Side-chain swaps in a minibinder against an ESX-1 secretion-associated protein

A largely helical surface that mixes aliphatic and aromatic side chains with polar ones poses a chemical problem: a binder has to cover the greasy parts without stranding polar groups away from water. The site here was such a surface, on an ESX-1 secretion-associated protein from Intrasporangiaceae.

Target sequence: MSFEVQREALEHDAKIWEATSGVLSTSSTSAAGLDLTTNALSVVSDFTGFTSTYSTIQDFVVGLLSDGSTATSTMAATLRDVKKQYEADEASAAARIGAEWSPVQ

Starting binder, 88 residues: MSEEEKLKKILKNRLEAADLAFFVLDFMVEQKPSLSEELKEEYFRKAKELRKKKREAIEGDLSPQERHKVLKEMYEFMKSWKEKVNSH

The two are predicted to dock like this:
Amino acid sequence: MSFEVQREALEHDAKIWEATSGVLSTSSTSAAGLDLTTNALSVVSDFTGFTSTYSTIQDFVVGLLSDGSTATSTMAATLRDVKKQYEADEASAAARIGAEWSPVQ
Amino acid sequence: MSEEEKLKKILKNRLEAADLAFFVLDFMVEQKPSLSEELKEEYFRKAKELRKKKREAIEGDLSPQERHKVLKEMYEFMKSWKEKVNSH
């Protein structure tokens, strides 16, 4: 696989991870905004227990989505760093080949 | 919209958010090299069963109480496995 095709694949994958990070961040914010109303709670028989469990689960879900947003953003950055390393290796290889074919220096 | 229907909608949205949090945990489990293949297989098998329960709760138009029960089950599963991933 050529370096250009490898770089394009890495950038494509990085964009997918970055887009995933954005979705997870937005979903974390939306989940944090899902509040119960007093009237809605009237349909449950264990009001205090339901409210406490609901809040605990909400905090866990919000936190895990936020952690996922960070992890996927880090993955995107890592893939772009690998792309930069391929670009550096390609430049270094081209310079070495040029030096080998310059017999009168 | 009745208060029950409002609560069903809220719990549907919470189930969908939890399902997306499940995706994060899937990634953490898959990427953890110190977890045995047996543990990873157990995780994904059980995760698939819970996701089916979530789909059935929404598609079957289950009550707020039943949706909350499924949500709590998903939470306890994810909490337990997140602890396993972090301890390995």

All structures and effects on binding described here were a prediction model's presumably reasonable guesses, not measurements. Each trial made one swap in the working design, meaning the best binder so far, and only swaps that improved on it were kept.

Trial 1 was H68Y, in the binder's third helix, where histidine lay against target F50 and T53. Per the model, binding moved neither up nor down. Tyrosine touched the same residues, so either ring apparently served.

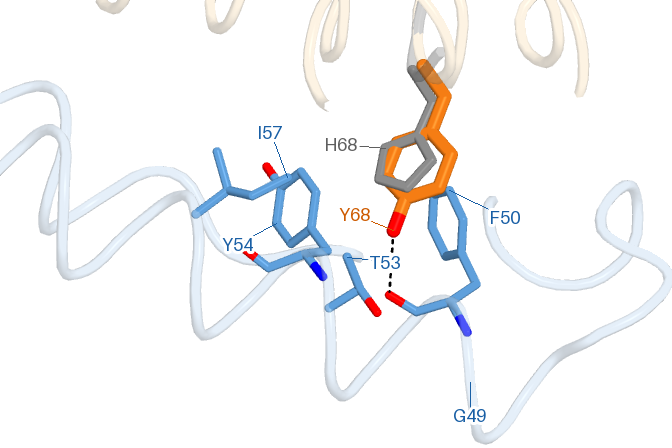
H68Y near target F50, T53 and Y54, with the old side chain gray, the new one orange and target residues blue. These views use one predicted model apiece and draw its polar contacts as dashes; the text counts only contacts that most of the models share.

Trial 2, I10K, replaced a first-helix isoleucine that grazed target D35, L36 and Y54. Predicted affinity stayed at baseline. Lysine hydrogen-bonded to the backbone of target D35, a gain perhaps offset by the cost of drawing its charge out of water.

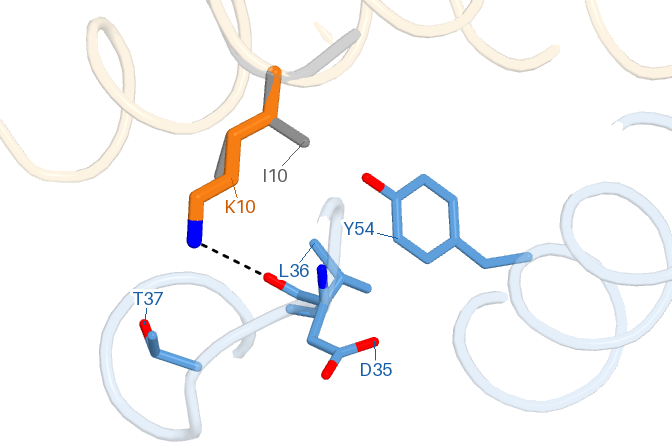
I10K with target D35, L36 and Y54.

In trial 3, M28H changed a first-helix methionine that only brushed target L64. Modelled binding was left essentially unchanged. Histidine made similarly faint contact with target A71, suggesting a peripheral position.

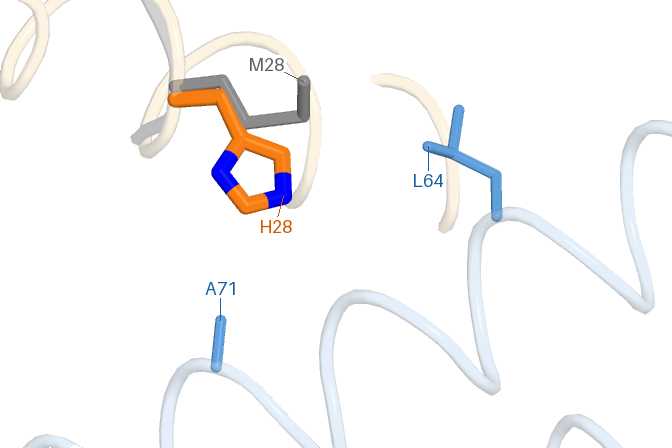
M28H with target L64 and A71.

Trial 4, L20G, removed a first-helix side chain resting on target L24 and L65. The variant was predicted to perform like the working design. Glycine hardly reached those residues, so the leucine's packing seemed dispensable.

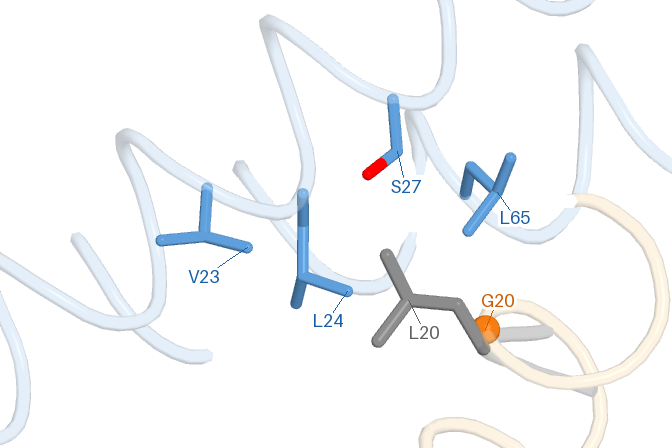
L20G with target L24, S27 and L65.

Trial 5 made Y75M in the third helix, where tyrosine pressed against target I57 and F60. The variant showed greatly reduced predicted binding. The model could not place it confidently on the target, leaving no new contacts to read. A flexible methionine possibly failed to replace the broad, rigid ring.

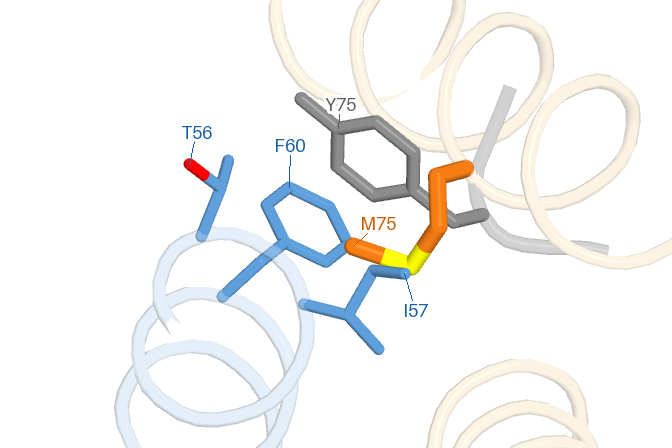
Y75M with target T56, I57 and F60.

Trial 6, F27L, altered a first-helix phenylalanine that touched target W17 and M75. Per the model, binding moved upward, and the swap joined the working design. Leucine kept the contact with W17 and gave up M75. The smaller side chain may have fitted more easily beside the tryptophan, though the contacts alone did not explain the gain.

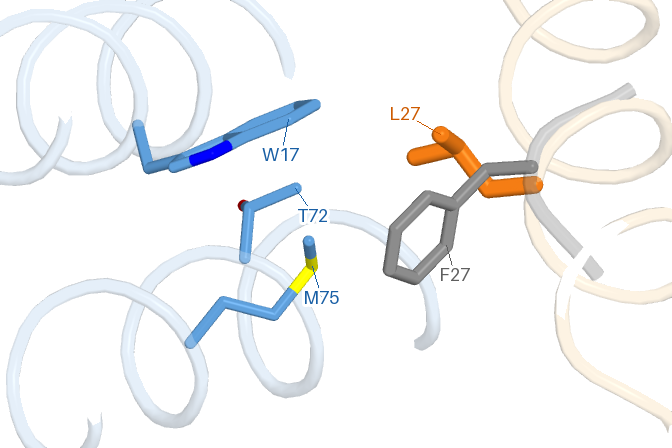
F27L with target W17, T72 and M75.

Trial 7 was E3Q, near the start of the first helix, where glutamate met target N39 and V43. Computed affinity held level with the working design. Glutamine stayed against N39 and hydrogen-bonded to the backbone of target A40, a bond that perhaps merely replaced one with water.

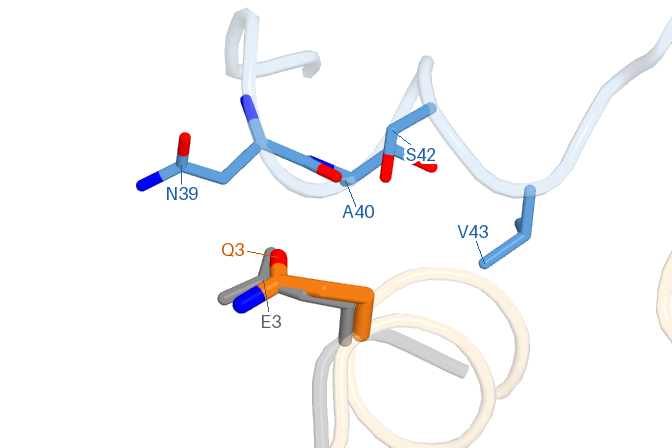
E3Q with target N39, A40 and V43.

In trial 8, F22I changed a first-helix residue with no consistent target contact. With this swap introduced, predicted binding improved, and it was carried forward alongside F27L. Isoleucine had no lasting contact either, so the interface offered no explanation. An effect on the binder's own packing was one possibility.

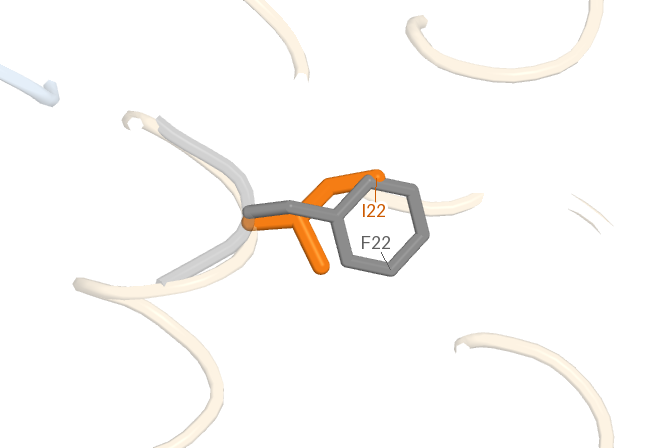
F22I, with no target residue near enough to draw.

Trial 9, L20I, returned to the binder leucine lying on target L24 and L65. In the model, this binder performed like the working design. Isoleucine touched target S27 and L65. Since glycine had also been tolerated, the position seemed to demand little.

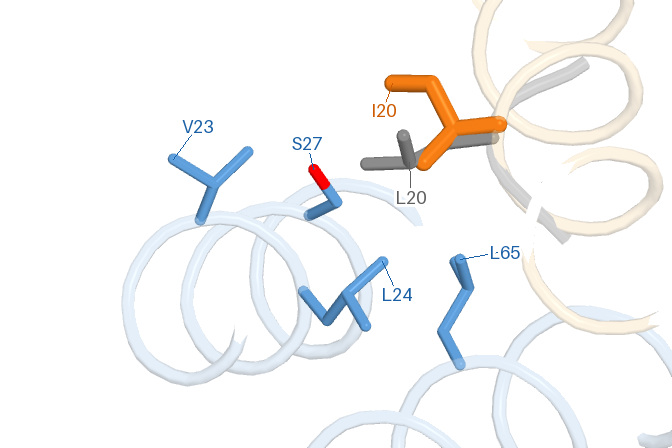
L20I with target L24, S27 and L65.

Trial 10, L7A, shortened a first-helix leucine seated against target A40 and V43. The variant showed unchanged predicted binding. Alanine only skimmed target L36, A40 and V44, but binder I10 and P64 now met target L36 and V44 respectively, and binder R14 hydrogen-bonded to the backbone of target L34. These adjustments may have compensated.

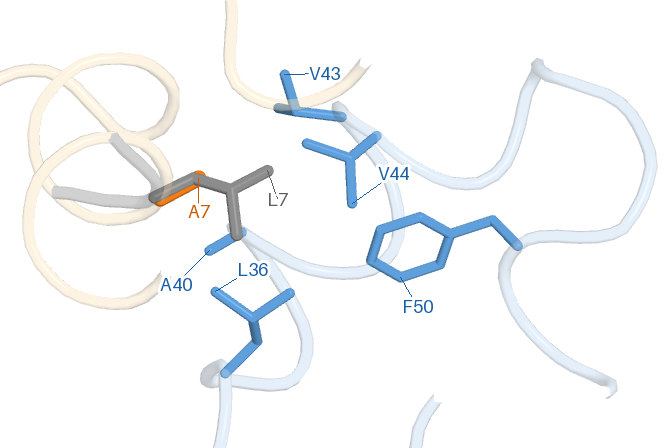
L7A with target L36, A40, V43 and V44.

Trial 11 was Y75R, at the binder tyrosine that by then covered target T56, I57 and F60. Modelled binding moved sharply downward. No reliable arrangement of the complex emerged. Because uncharged methionine had also failed here, loss of the ring was a likelier common cause than charge.

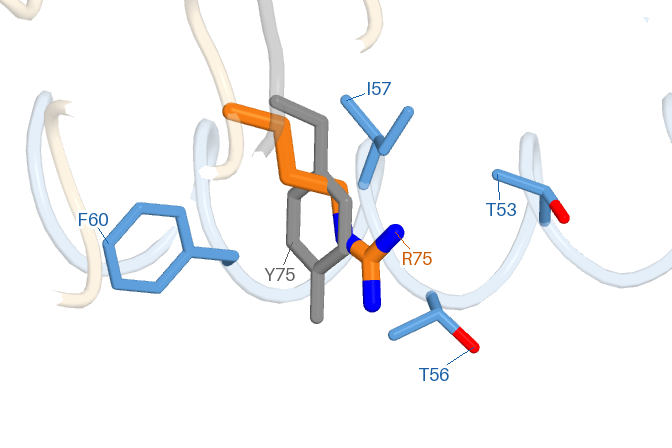
Y75R with target T56, I57 and F60.

Trial 12, V24L, enlarged a first-helix valine in contact with target L24, L64 and G68. Against the working design, it greatly lowered predicted affinity. The new leucine touched target L65 in place of L64. Binder A21 lost target L65, binder F23 lost target T20, and binder R14 traded its backbone hydrogen bond from target Y54 to A31, while binder I10 gained Y54. The extra bulk probably shifted the helix out of its seat.

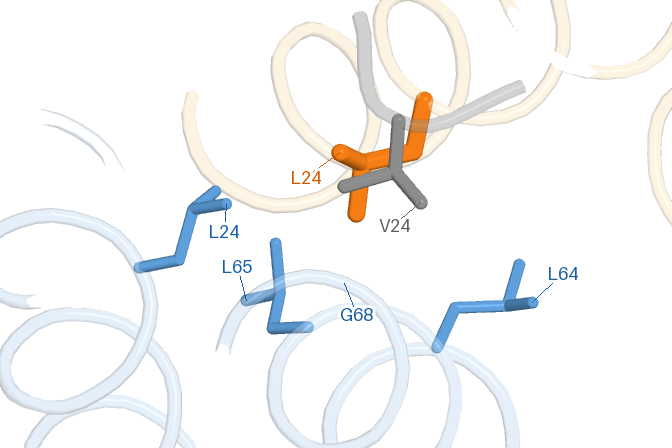
V24L with target L24, L64, L65 and G68.

In trial 13, L11Y replaced a first-helix leucine lying against target F50 and Y54. Computed binding was left essentially as before. Tyrosine kept the same partners, suggesting that this aromatic patch accepted either kind of side chain.

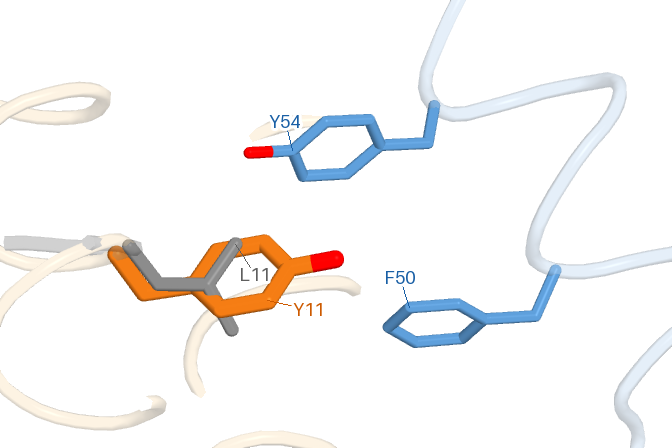
L11Y with target F50 and Y54.

Trial 14 made R14L in the first helix. Arginine lay along target L34, Y54 and Q58 and hydrogen-bonded to the backbone and side chain of Y54. The binder bearing leucine was predicted to outperform the working design, and took its place. Leucine gave up the hydrogen bonds, kept the packing partners and added target V61, while binder I10 settled against Y54. This mostly nonpolar patch probably suited a hydrocarbon better than a partly buried charge.

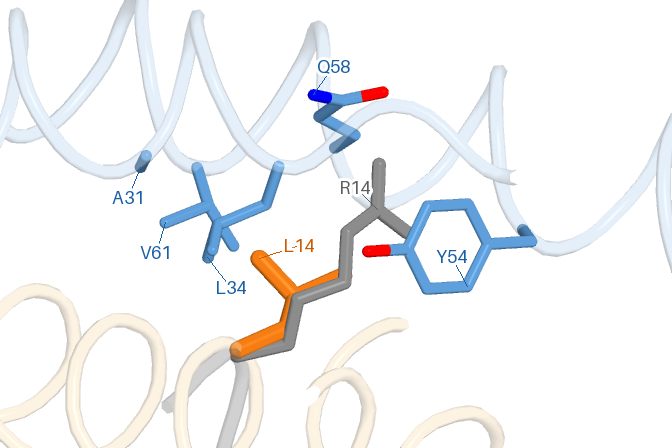
R14L with target L34, Y54, Q58 and V61.

Trial 15, A18S, added a hydroxyl to a first-helix alanine just within reach of target V61. The variant showed no real change in predicted binding. Serine remained at the margin of V61, probably too exposed to matter, and binder L7 lost target V43 at no evident cost.

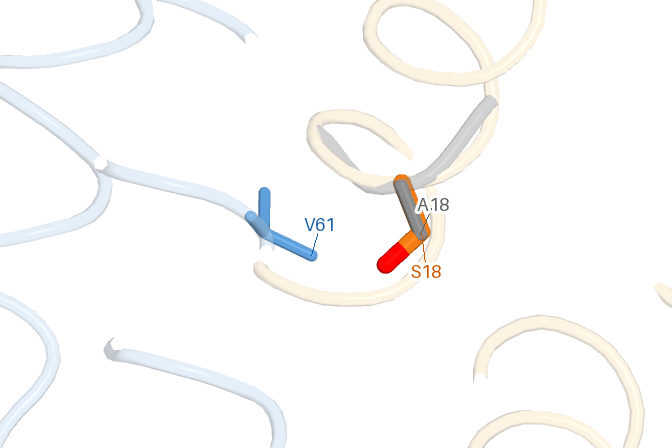
A18S with target V61.

Trial 16 was K82F, at a third-helix lysine leaning on target F60. Per the model, binding neither rose nor fell. Phenylalanine reached target F60 and L64, but binder L14 lost target V61 and binder K79 lost F60, so gains and losses may have cancelled.

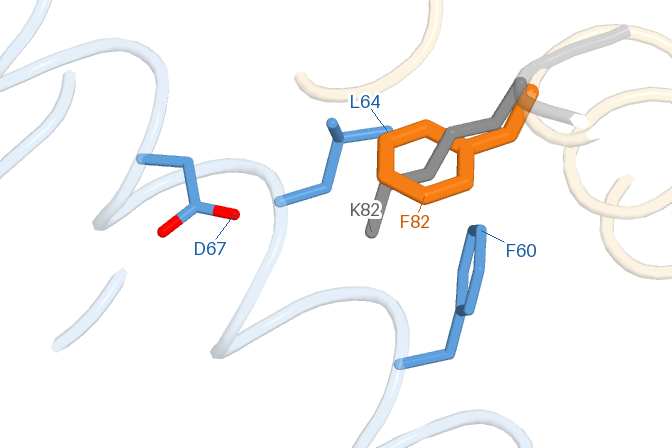
K82F with target F60, L64 and D67.

Trial 17, E3A, trimmed the binder glutamate beside target N39. Expected affinity remained at baseline. Alanine made only glancing contact with target N39, A40, S42 and V43. Together with E3Q, this suggested that neither charge nor length mattered much here.

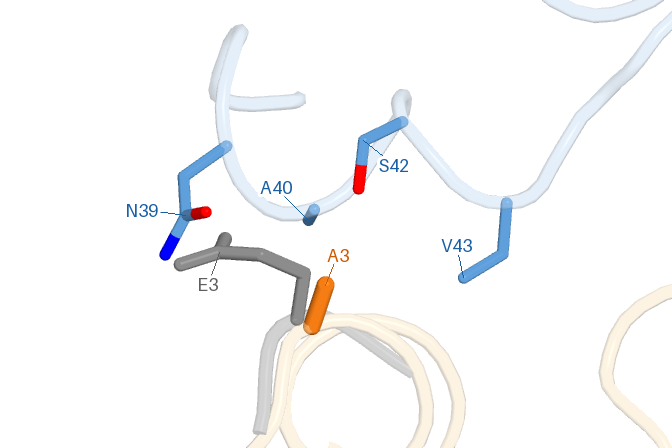
E3A with target N39, A40, S42 and V43.

In trial 18, E4Y replaced a first-helix glutamate resting on target V43. Modelled binding was essentially unaffected. Tyrosine also lay on V43, and its ring apparently found nothing more to cover.

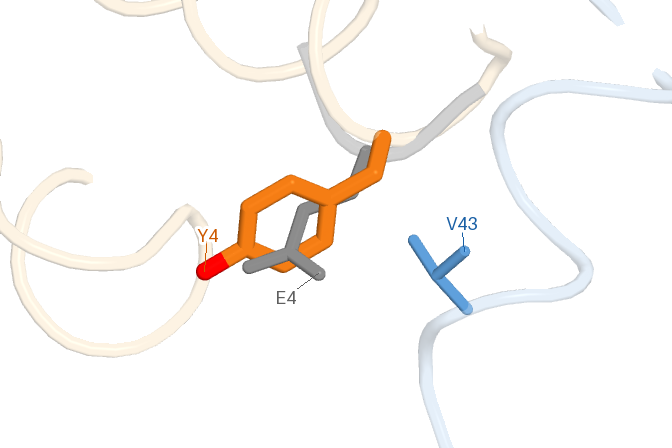
E4Y with target V43.

The best design overall was F22I+F27L+R14L, predicted to bind far better than the start, with a confidently modelled interface.

Final sequence: MSEEEKLKKILKNLLEAADLAIFVLDLMVEQKPSLSEELKEEYFRKAKELRKKKREAIEGDLSPQERHKVLKEMYEFMKSWKEKVNSH

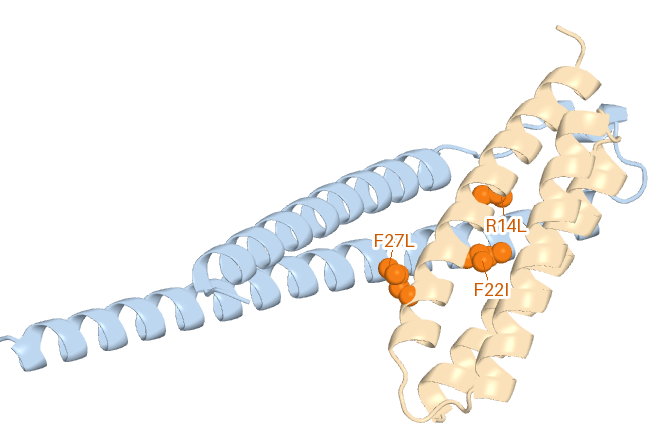
The whole final complex, with the target pale blue, the binder pale orange and the side chains changed by F22I+F27L+R14L as orange spheres.

The predictions favored a mostly nonpolar face built from the binder's first and third helices. Its most sensitive tested positions were Y75, laying an aromatic ring over target I57 and F60, and V24, fitting a compact side chain against target L24, L64 and G68. Leucine was preferred to arginine at binder position 14, among target L34, Y54 and V61, and to phenylalanine at position 27, beside target W17. Isoleucine was favored at position 22 for reasons the contacts did not reveal.

The swaps tried at binder positions 3, 4, 7, 10, 11, 18, 20, 28, 68 and 82 made little difference, even when they added a hydrogen bond or a larger ring. The predictions argued against replacing the ring at binder position 75 with a flexible chain, charged or not, and against lengthening the valine at position 24.